Designing a minibinder against a Bacillaceae group-specific protein

Target, group-specific protein from Bacillaceae: MKFYIASSFQNVETVNALSSKLVENGFQQTYDWTQNEKSVGIEELKEIAIKEKEAVMECELFILLLPGGKGSHTELGIALGSGVKSIYIFAPHSENKKDSLATTFYHLPEVQIFCGSMGEFVDKILKILDNKKR

Starting binder: SARKEFYARMVEEYLREYERVEAEEPSEETEEEMEEYMNLAHPALTALAVVAGFDDIFEILQMETPSELRSMVARLMS

A model of the two together, with the target as the first chain:
């Protein structure tokens, strides 16, 4: 299953931990933006944006790992508009924010919200894969 | 198209909430709430753009004001 993780640069460690767990379970990351250089020119930013757009459109599992920003929410919009099969908002440190996040995103009916540990989130994702086998 | 109209309505609803909060007394809390509404309006606008076949997502990423987002909605719905 192909996946894309959108987040902010402050979350690189958490993004890489999630990515590693998914890859260990046979998932394929469509683009690893955590390896991008932070200080680049406008033309390189446009090229990166094209690559990220294509990677989001190609994925079967889109994950927005909170906290995010303008760029990661733009990628959520790409996933929504292109009809990505599985769209998750993952909030690993925000058990109290689950109800708040639901209120914030209730206008996005395609979006599923998960608040909990990374292990619990990965287990949920793996159960979705098992259900597709049936 | 029903999908274009759905996303256009979502953009407008988030922008109305943004402007409602903007009219309140400025504070860290209202600024955070305004940012949250803009972060919801942007994905809705991007979804509309993708459905409408608009290629330049980078142009959308540069937009920061309700006026800019509404102008883009009008362009995409035409």
């Amino acid at each position: 299953m192909k996946f894309y993780i959108a987040s902010s640069f402050q979350n690189v460690e958490t993004v890489n931990a999630l990515s590693s767990k998914l890859v260990e379970n046979g998932f394929q990351q469509t683009y690893d933006w955590t390896q991008n250089e932070k200080s680049v020119g406008i033309e390189e930013l446009k090229e990166i944006a094209i690559k990220e757009k294509e990677a989001v459109m190609e994925c079967e599992l889109f994950i927005l790992l909170l906290p995010g920003g303008k760029g990661s929410h733009t990628e959520l919009g790409i996933a929504l508009g292109s009809g990505v099969k599985s769209i998750y908002i993952f909030a690993p440190h925000s058990e109290n924010k689950k109800d708040s996040l639901a209120t914030t995103f209730y206008h996005l009916p395609e979006v599923q919200i998960f608040c909990g540990s990374m292990g619990e989130f990965v287990d949920k994702i793996l159960k979705i894969l098992d259900n597709k086998k049936r | 198209s029903a999908r274009k109209e759905f996303y256009a309505r979502m953009v407008e609803e988030y922008l109305r909430e943004y402007e409602r909060v903007e009219a309140e007394e400025p504070s860290e809390e209202t600024e955070e709430e305004m940012e949250e509404y803009m972060n919801l309006a942007h994905p809705a606008l991007t979804a509309l753009a993708v459905v409408a076949g608009f290629d330049d997502i980078f142009e959308i990423l540069q937009m920061e004001t309700p006026s800019e987002l509404r102008s883009m909605v009008a362009r995409l719905m035409s």

All structures and outcomes here are computed predictions, and none has been confirmed by experiment.

1. The starting binder is the first baseline. Its Arg3, in helix 1, hydrogen-bonds to the backbone of target Leu80 and Gly81. Is Arg3Glu predicted to make it a weaker binder? Result: Not weaker, just about equivalent, so the baseline stays. Glu3 holds no steady contact, but binder Phe6 now meets target Leu108, and binder Tyr14 hydrogen-bonds to the backbone of target Phe105. These gains may offset the loss.

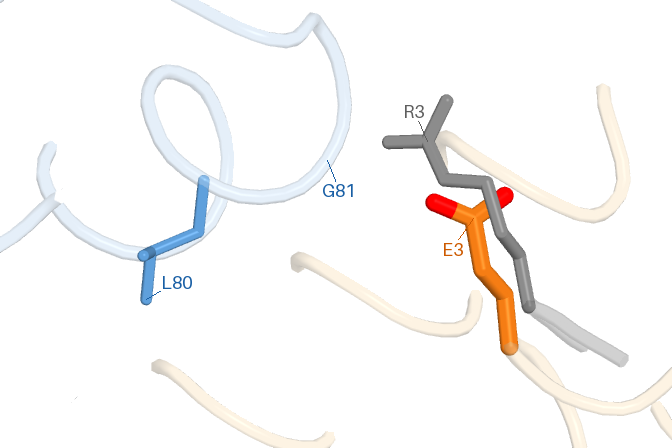
Arg3Glu beside target Leu80 and Gly81, with the old side chain in gray, the new one in orange and target residues in blue. Only one of the repeated predictions is pictured each time, with dashes for its possible hydrogen bonds; a bond that most other predictions lack is treated as absent in the text.

2. Binder Ala47, in helix 2, rests against target Gly77. True or false: Ala47Arg and the baseline are predicted to bind about equally? Result: False; the variant is predicted to bind far worse and is dropped. It cannot be placed on the target with confidence. Glycine lets a partner helix come very close, probably leaving no room for arginine.

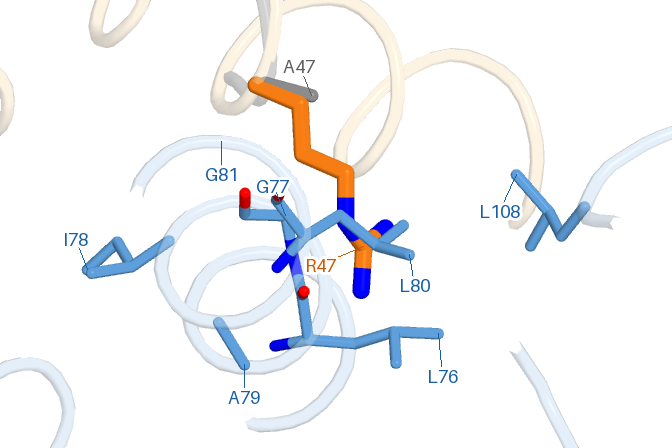
Ala47Arg laid onto the baseline's pose, near target Leu76 through Gly81 and Leu108.

3. Binder Met10, in helix 1, lies against target Leu108. What happens to predicted binding with Met10Leu? Result: It improves, and this design becomes the baseline. Leu10 contacts target His107 instead, while target Lys70 trades a backbone hydrogen bond from binder Met63 for a salt bridge with binder Glu64. Leucine is hydrophobic like methionine but less flexible, and may seat helix 1 better.

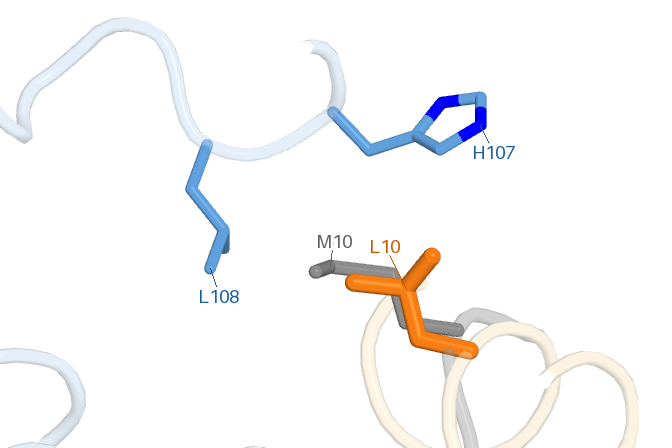
Met10Leu with target His107 and Leu108.

4. Binder Glu13, in helix 1, only grazes target His107, and binder Phe54, in a loop, only grazes target Lys53. What is the expected consequence of Glu13Ala/Phe54Ala? Result: Greatly reduced binding, so neither mutation is kept. Ala13 has no steady contact, while Ala54 still brushes Lys53. Binder Asp55 loses its backbone hydrogen bond to Lys53, and the Met63 bond to target Lys70 returns. Phe54 may support its loop, but this design cannot separate the two mutations.

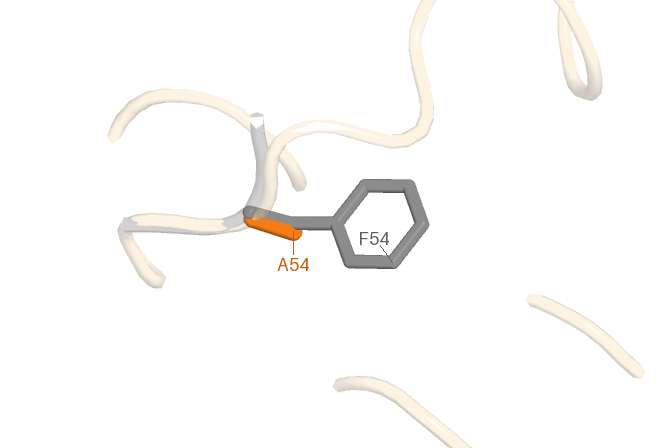
Phe54Ala, with no target residue near enough to be drawn.

5. Glu13Asp alone shortens the binder side chain that skims target His107 and preserves its charge. Is this expected to weaken binding? Result: Yes, predicted binding is weaker, and Glu13 stays. Asp13 makes no lasting contact. Binder Leu61 meets target Thr74, and target Lys70 pairs with Met63 in place of Glu64. Shorter reach may matter, as may aspartate's lower tendency to form a helix.

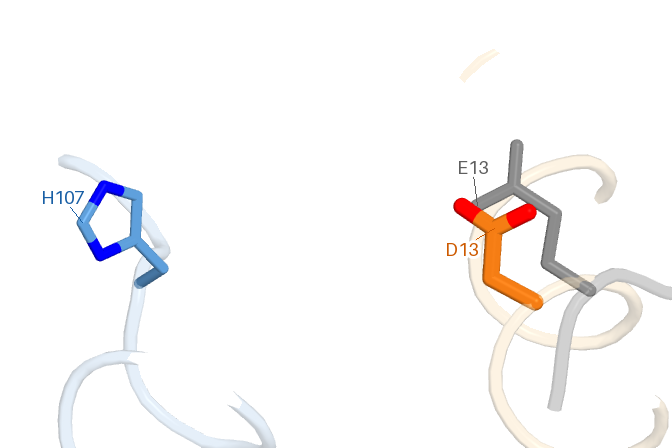
Glu13Asp near target His107.

6. Phe54His puts a more polar ring in the binder loop, where phenylalanine lightly touches target Lys53. True or false: predicted binding stays about the same? Result: False; it is far worse, and Phe54 stays. His54 has no steady target contact, and the salt bridge from binder Glu64 to target Lys70 disappears. So faint a contact hardly explains the drop, which suggests that the larger, more hydrophobic ring helps shape the binder itself.

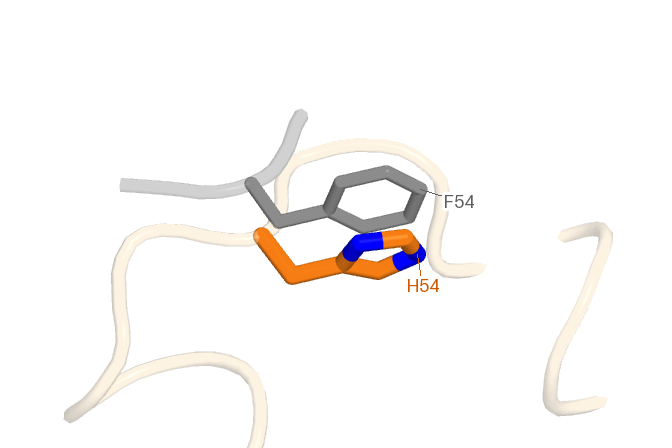
Phe54His, with no target residue close enough to appear.

7. Ala47Glu places an acid where the binder's methyl group meets target Gly77. What happens to predicted binding? Result: It deteriorates sharply, and the mutation is discarded. No reliable bound arrangement emerges. Since both a positive and a negative side chain fare badly here, the likely problem is bulk or the burial of any charge.

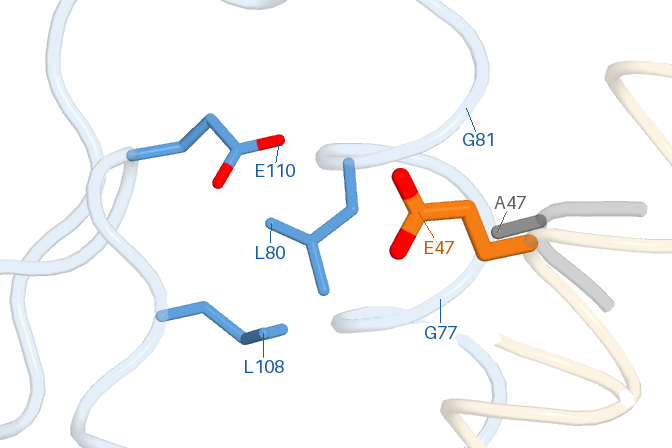
Ala47Glu with target Gly77, Leu80, Gly81, Leu108 and Glu110.

8. Glu13Asp/Phe54Tyr alters the binder residues that graze target His107 and Lys53, respectively. What is the expected effect? Result: Reduced binding, so the baseline stands. Neither new residue holds a steady contact. Binder Asn39 loses target His73, binder Pro43 loses target Leu76, and the Glu64 salt bridge goes. Glu13Asp alone gives a broadly similar decline, so tyrosine, which retains the six-membered ring, may be better tolerated at 54 than histidine.

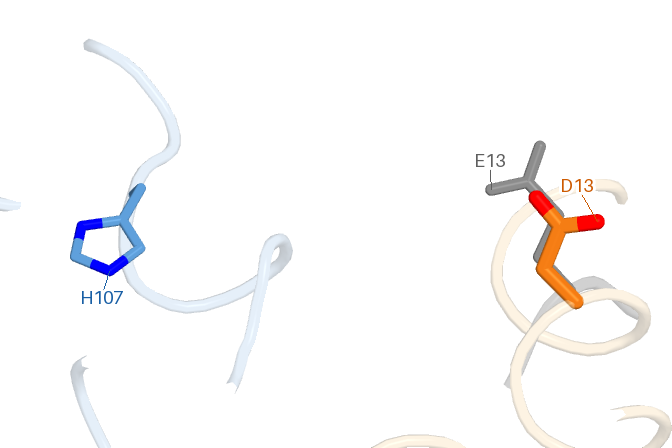
The Glu13Asp mutation of this pair, near target His107.

9. Binder Asn39, in helix 2, sits against target His73. Does Asn39Asp make for a weaker predicted binder? Result: Yes, far weaker, and Asn39 is retained. Asp39 makes only glancing contact with His73, although binder Met63 regains its bond to target Lys70. The shape is nearly unchanged, so the cost probably comes from adding a charge or losing the amide's hydrogen-bond donor.

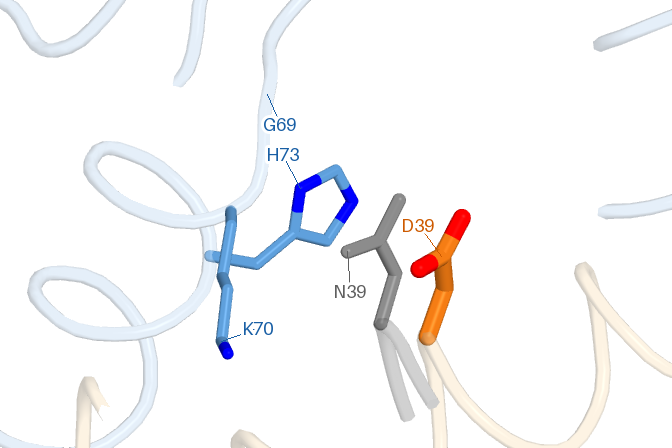
Asn39Asp with target Gly69, Lys70 and His73.

10. Arg3Lys keeps the positive charge on the binder residue that hydrogen-bonds to the backbone of target Leu80 and Gly81. True or false: the variant is expected to match the baseline? Result: False; it is predicted to bind far worse and is set aside. Lys3 finds no stable partner, and the Glu64 salt bridge is lost. Charge alone evidently does not replace arginine. Yet glutamate gives up the same hydrogen bonds without penalty in the starting binder, so those bonds do not fully explain the result.

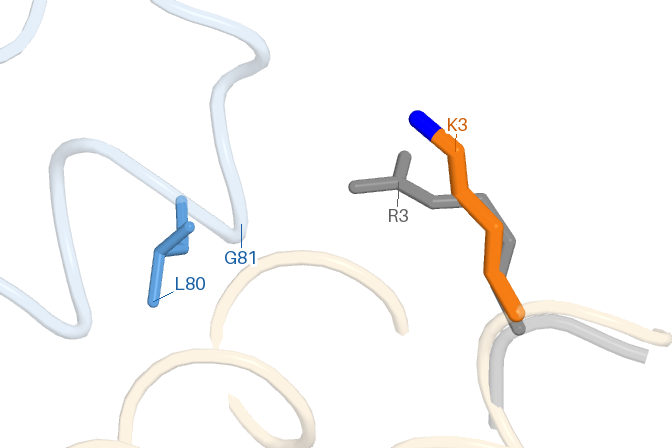
Arg3Lys beside target Leu80 and Gly81.

11. Binder Val50, in helix 2, contacts target Gly81 and Ser82. Binder Phe58, in helix 3, nestles among target Ile42, Leu45, Lys46 and Ala49. What happens to predicted binding with Val50Glu/Phe58Leu? Result: It deteriorates greatly, and both mutations are dropped. The binder's position on the target becomes uncertain. A charge in a snug site and a smaller hydrophobic anchor could each contribute.

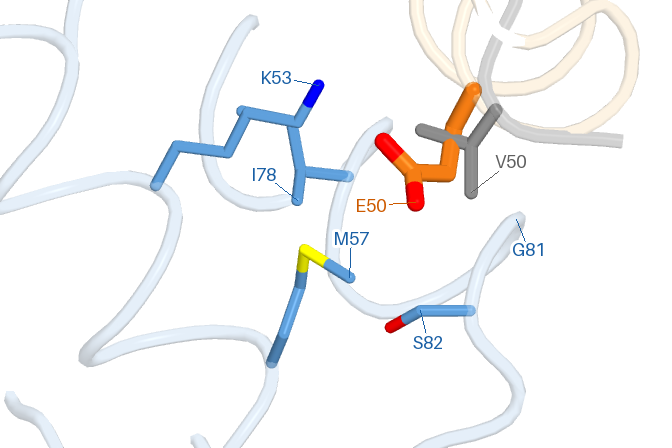
Val50Glu with target Lys53, Met57, Ile78, Gly81 and Ser82.

12. In helix 2, binder His42 lies against target Lys70, and binder Thr46 against target Thr74, Gly77 and Ile78. What is the expected consequence of His42Phe/Thr46Gly? Result: Enhanced binding, and both mutations join the baseline. Phe42 touches target His73 as well as Lys70, while Gly46 only skims threonine's former partners. Binder Leu61 gains target Thr74, and Lys70 again exchanges Glu64 for Met63, so that salt bridge appears dispensable. Phenylalanine may cover more surface and glycine may let the helix settle closer, but neither can be credited alone.

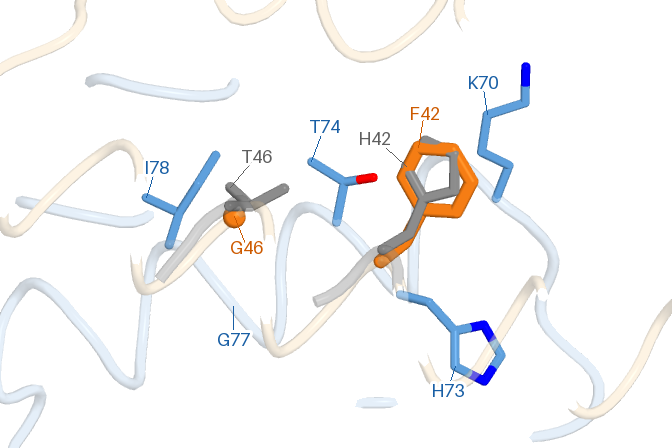
His42Phe/Thr46Gly with target Lys70, His73, Thr74, Gly77 and Ile78.

13. Phe58Leu now comes alone, at the binder ring that contacts target Ile42, Leu45, Lys46 and Ala49. Is predicted binding weaker? Result: Yes, far weaker, so Phe58 stays. Leu58 reaches Leu45 and Lys46 but misses Ile42 and Ala49. This largely hydrophobic patch seems to need the breadth of a ring. The mutation could account for much of the loss in design 11, leaving the effect of Val50Glu unresolved.

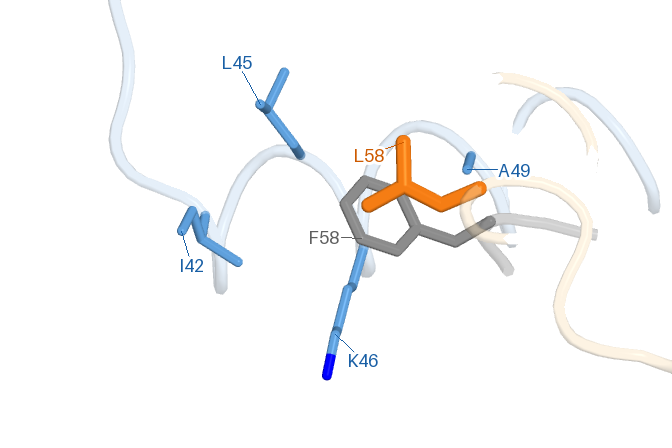
Phe58Leu with target Ile42, Leu45, Lys46 and Ala49.

14. Binder Phe42 spans target Lys70 and His73. True or false: Phe42Ser and the baseline are predicted to bind about equally? Result: False; the variant is predicted to be far worse, and Phe42 remains. Ser42 keeps His73 but loses Lys70. Binder Leu10, Pro43 and Ala44 now meet target Phe105, while Leu10 leaves target His107 and binder Leu40 leaves target Thr104 and Phe105. A ring lying along the hydrocarbon part of Lys70 probably helps hold the binder in position.

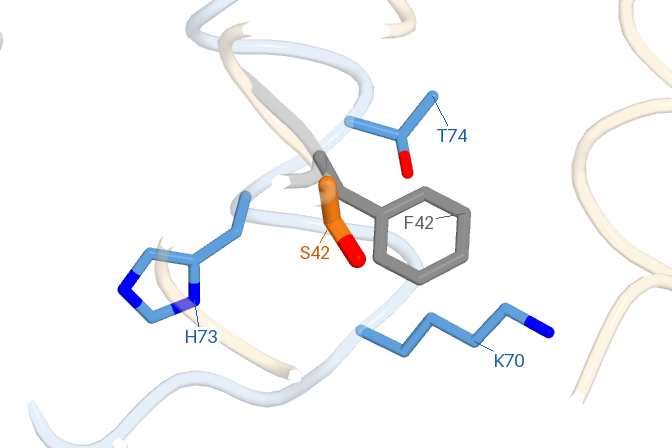
Phe42Ser with target Lys70, His73 and Thr74.

15. Binder Pro43, within helix 2, contacts target His73 and Leu76. What happens to predicted binding with Pro43Ala? Result: It improves, and this design becomes the baseline. Ala43 retains only His73, but binder Asn39 gains target Gly69 and a hydrogen bond to the backbone of target Lys70. Binder Phe6 also meets target Leu108. Alanine restores the backbone NH that proline lacks, which may make the helix more regular and position Asn39 better.

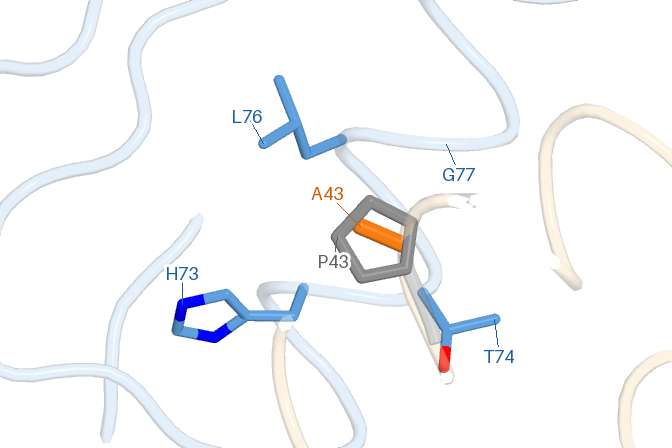
Pro43Ala with target His73, Thr74, Leu76 and Gly77.

16. Binder Val50 fits against target Ile78, Gly81 and Ser82. What is the expected consequence of Val50Trp? Result: Reduced binding, so valine is kept. Trp50 reaches target Met57 and retains Gly81 and Ser82, but loses Ile78. Binder Arg3 also loses its hydrogen bond to target Leu80. The bulky ring probably nudges this end of the binder out of place.

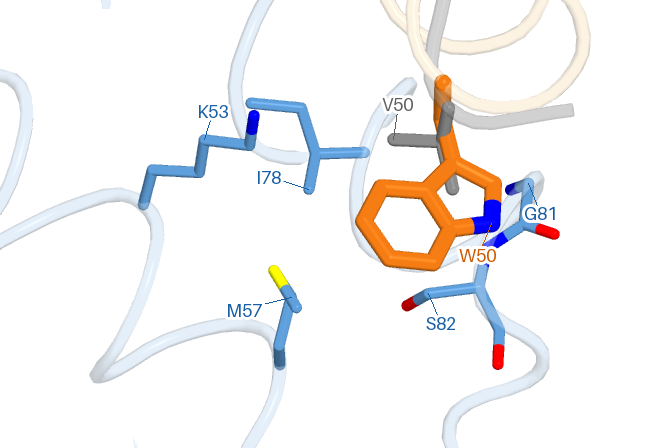
Val50Trp with target Lys53, Met57, Ile78, Gly81 and Ser82.

The best binder is design 15, which carries Met10Leu/His42Phe/Pro43Ala/Thr46Gly. It has a confidently modelled interface and is predicted to bind far better than the start.

Final binder: SARKEFYARLVEEYLREYERVEAEEPSEETEEEMEEYMNLAFAALGALAVVAGFDDIFEILQMETPSELRSMVARLMS

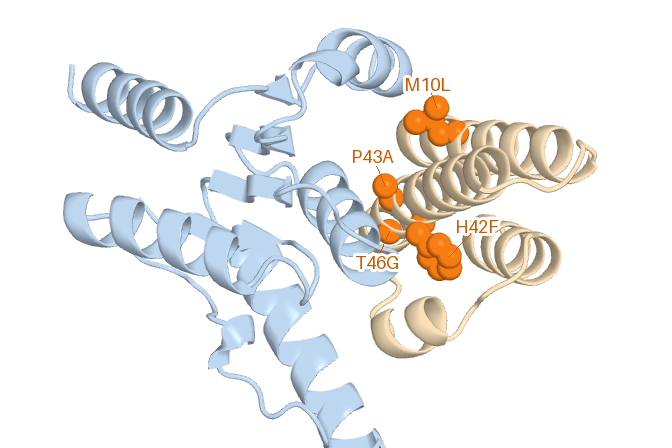
The final complex, with the target in pale blue, the binder in pale orange and the side chains that differ from the start as orange spheres.

The predictions favor a binder whose helix 2 lies close along the target helix running from Lys70 to Ser82. That means small binder residues in the middle: Ala43 against target His73, Ala47 against target Gly77, and Gly46, which is tested only together with Phe42. On either side, they favor a neutral amide at binder position 39, a hydrophobic ring at 42 against target Lys70, and compact valine at 50 against target Ile78, Gly81 and Ser82.

Helix 3 supplies the other apparent anchor, Phe58, on the target patch of Ile42, Leu45, Lys46 and Ala49. Binder Leu40, Asp55, Ile57, Leu61 and Met63 also contact the target but are never varied. In helix 1, the predictions prefer arginine to lysine at 3 and leucine to methionine at 10, although Leu10 is not a steady contact in the final complex. Binder Glu13 and Phe54 also seem worth keeping despite their faint contacts.

The predictions argue against long, charged side chains at binder position 47, aspartate at 13 or 39, proline at 43, tryptophan at 50, histidine at 54, and shrinking the rings at 42 and 58.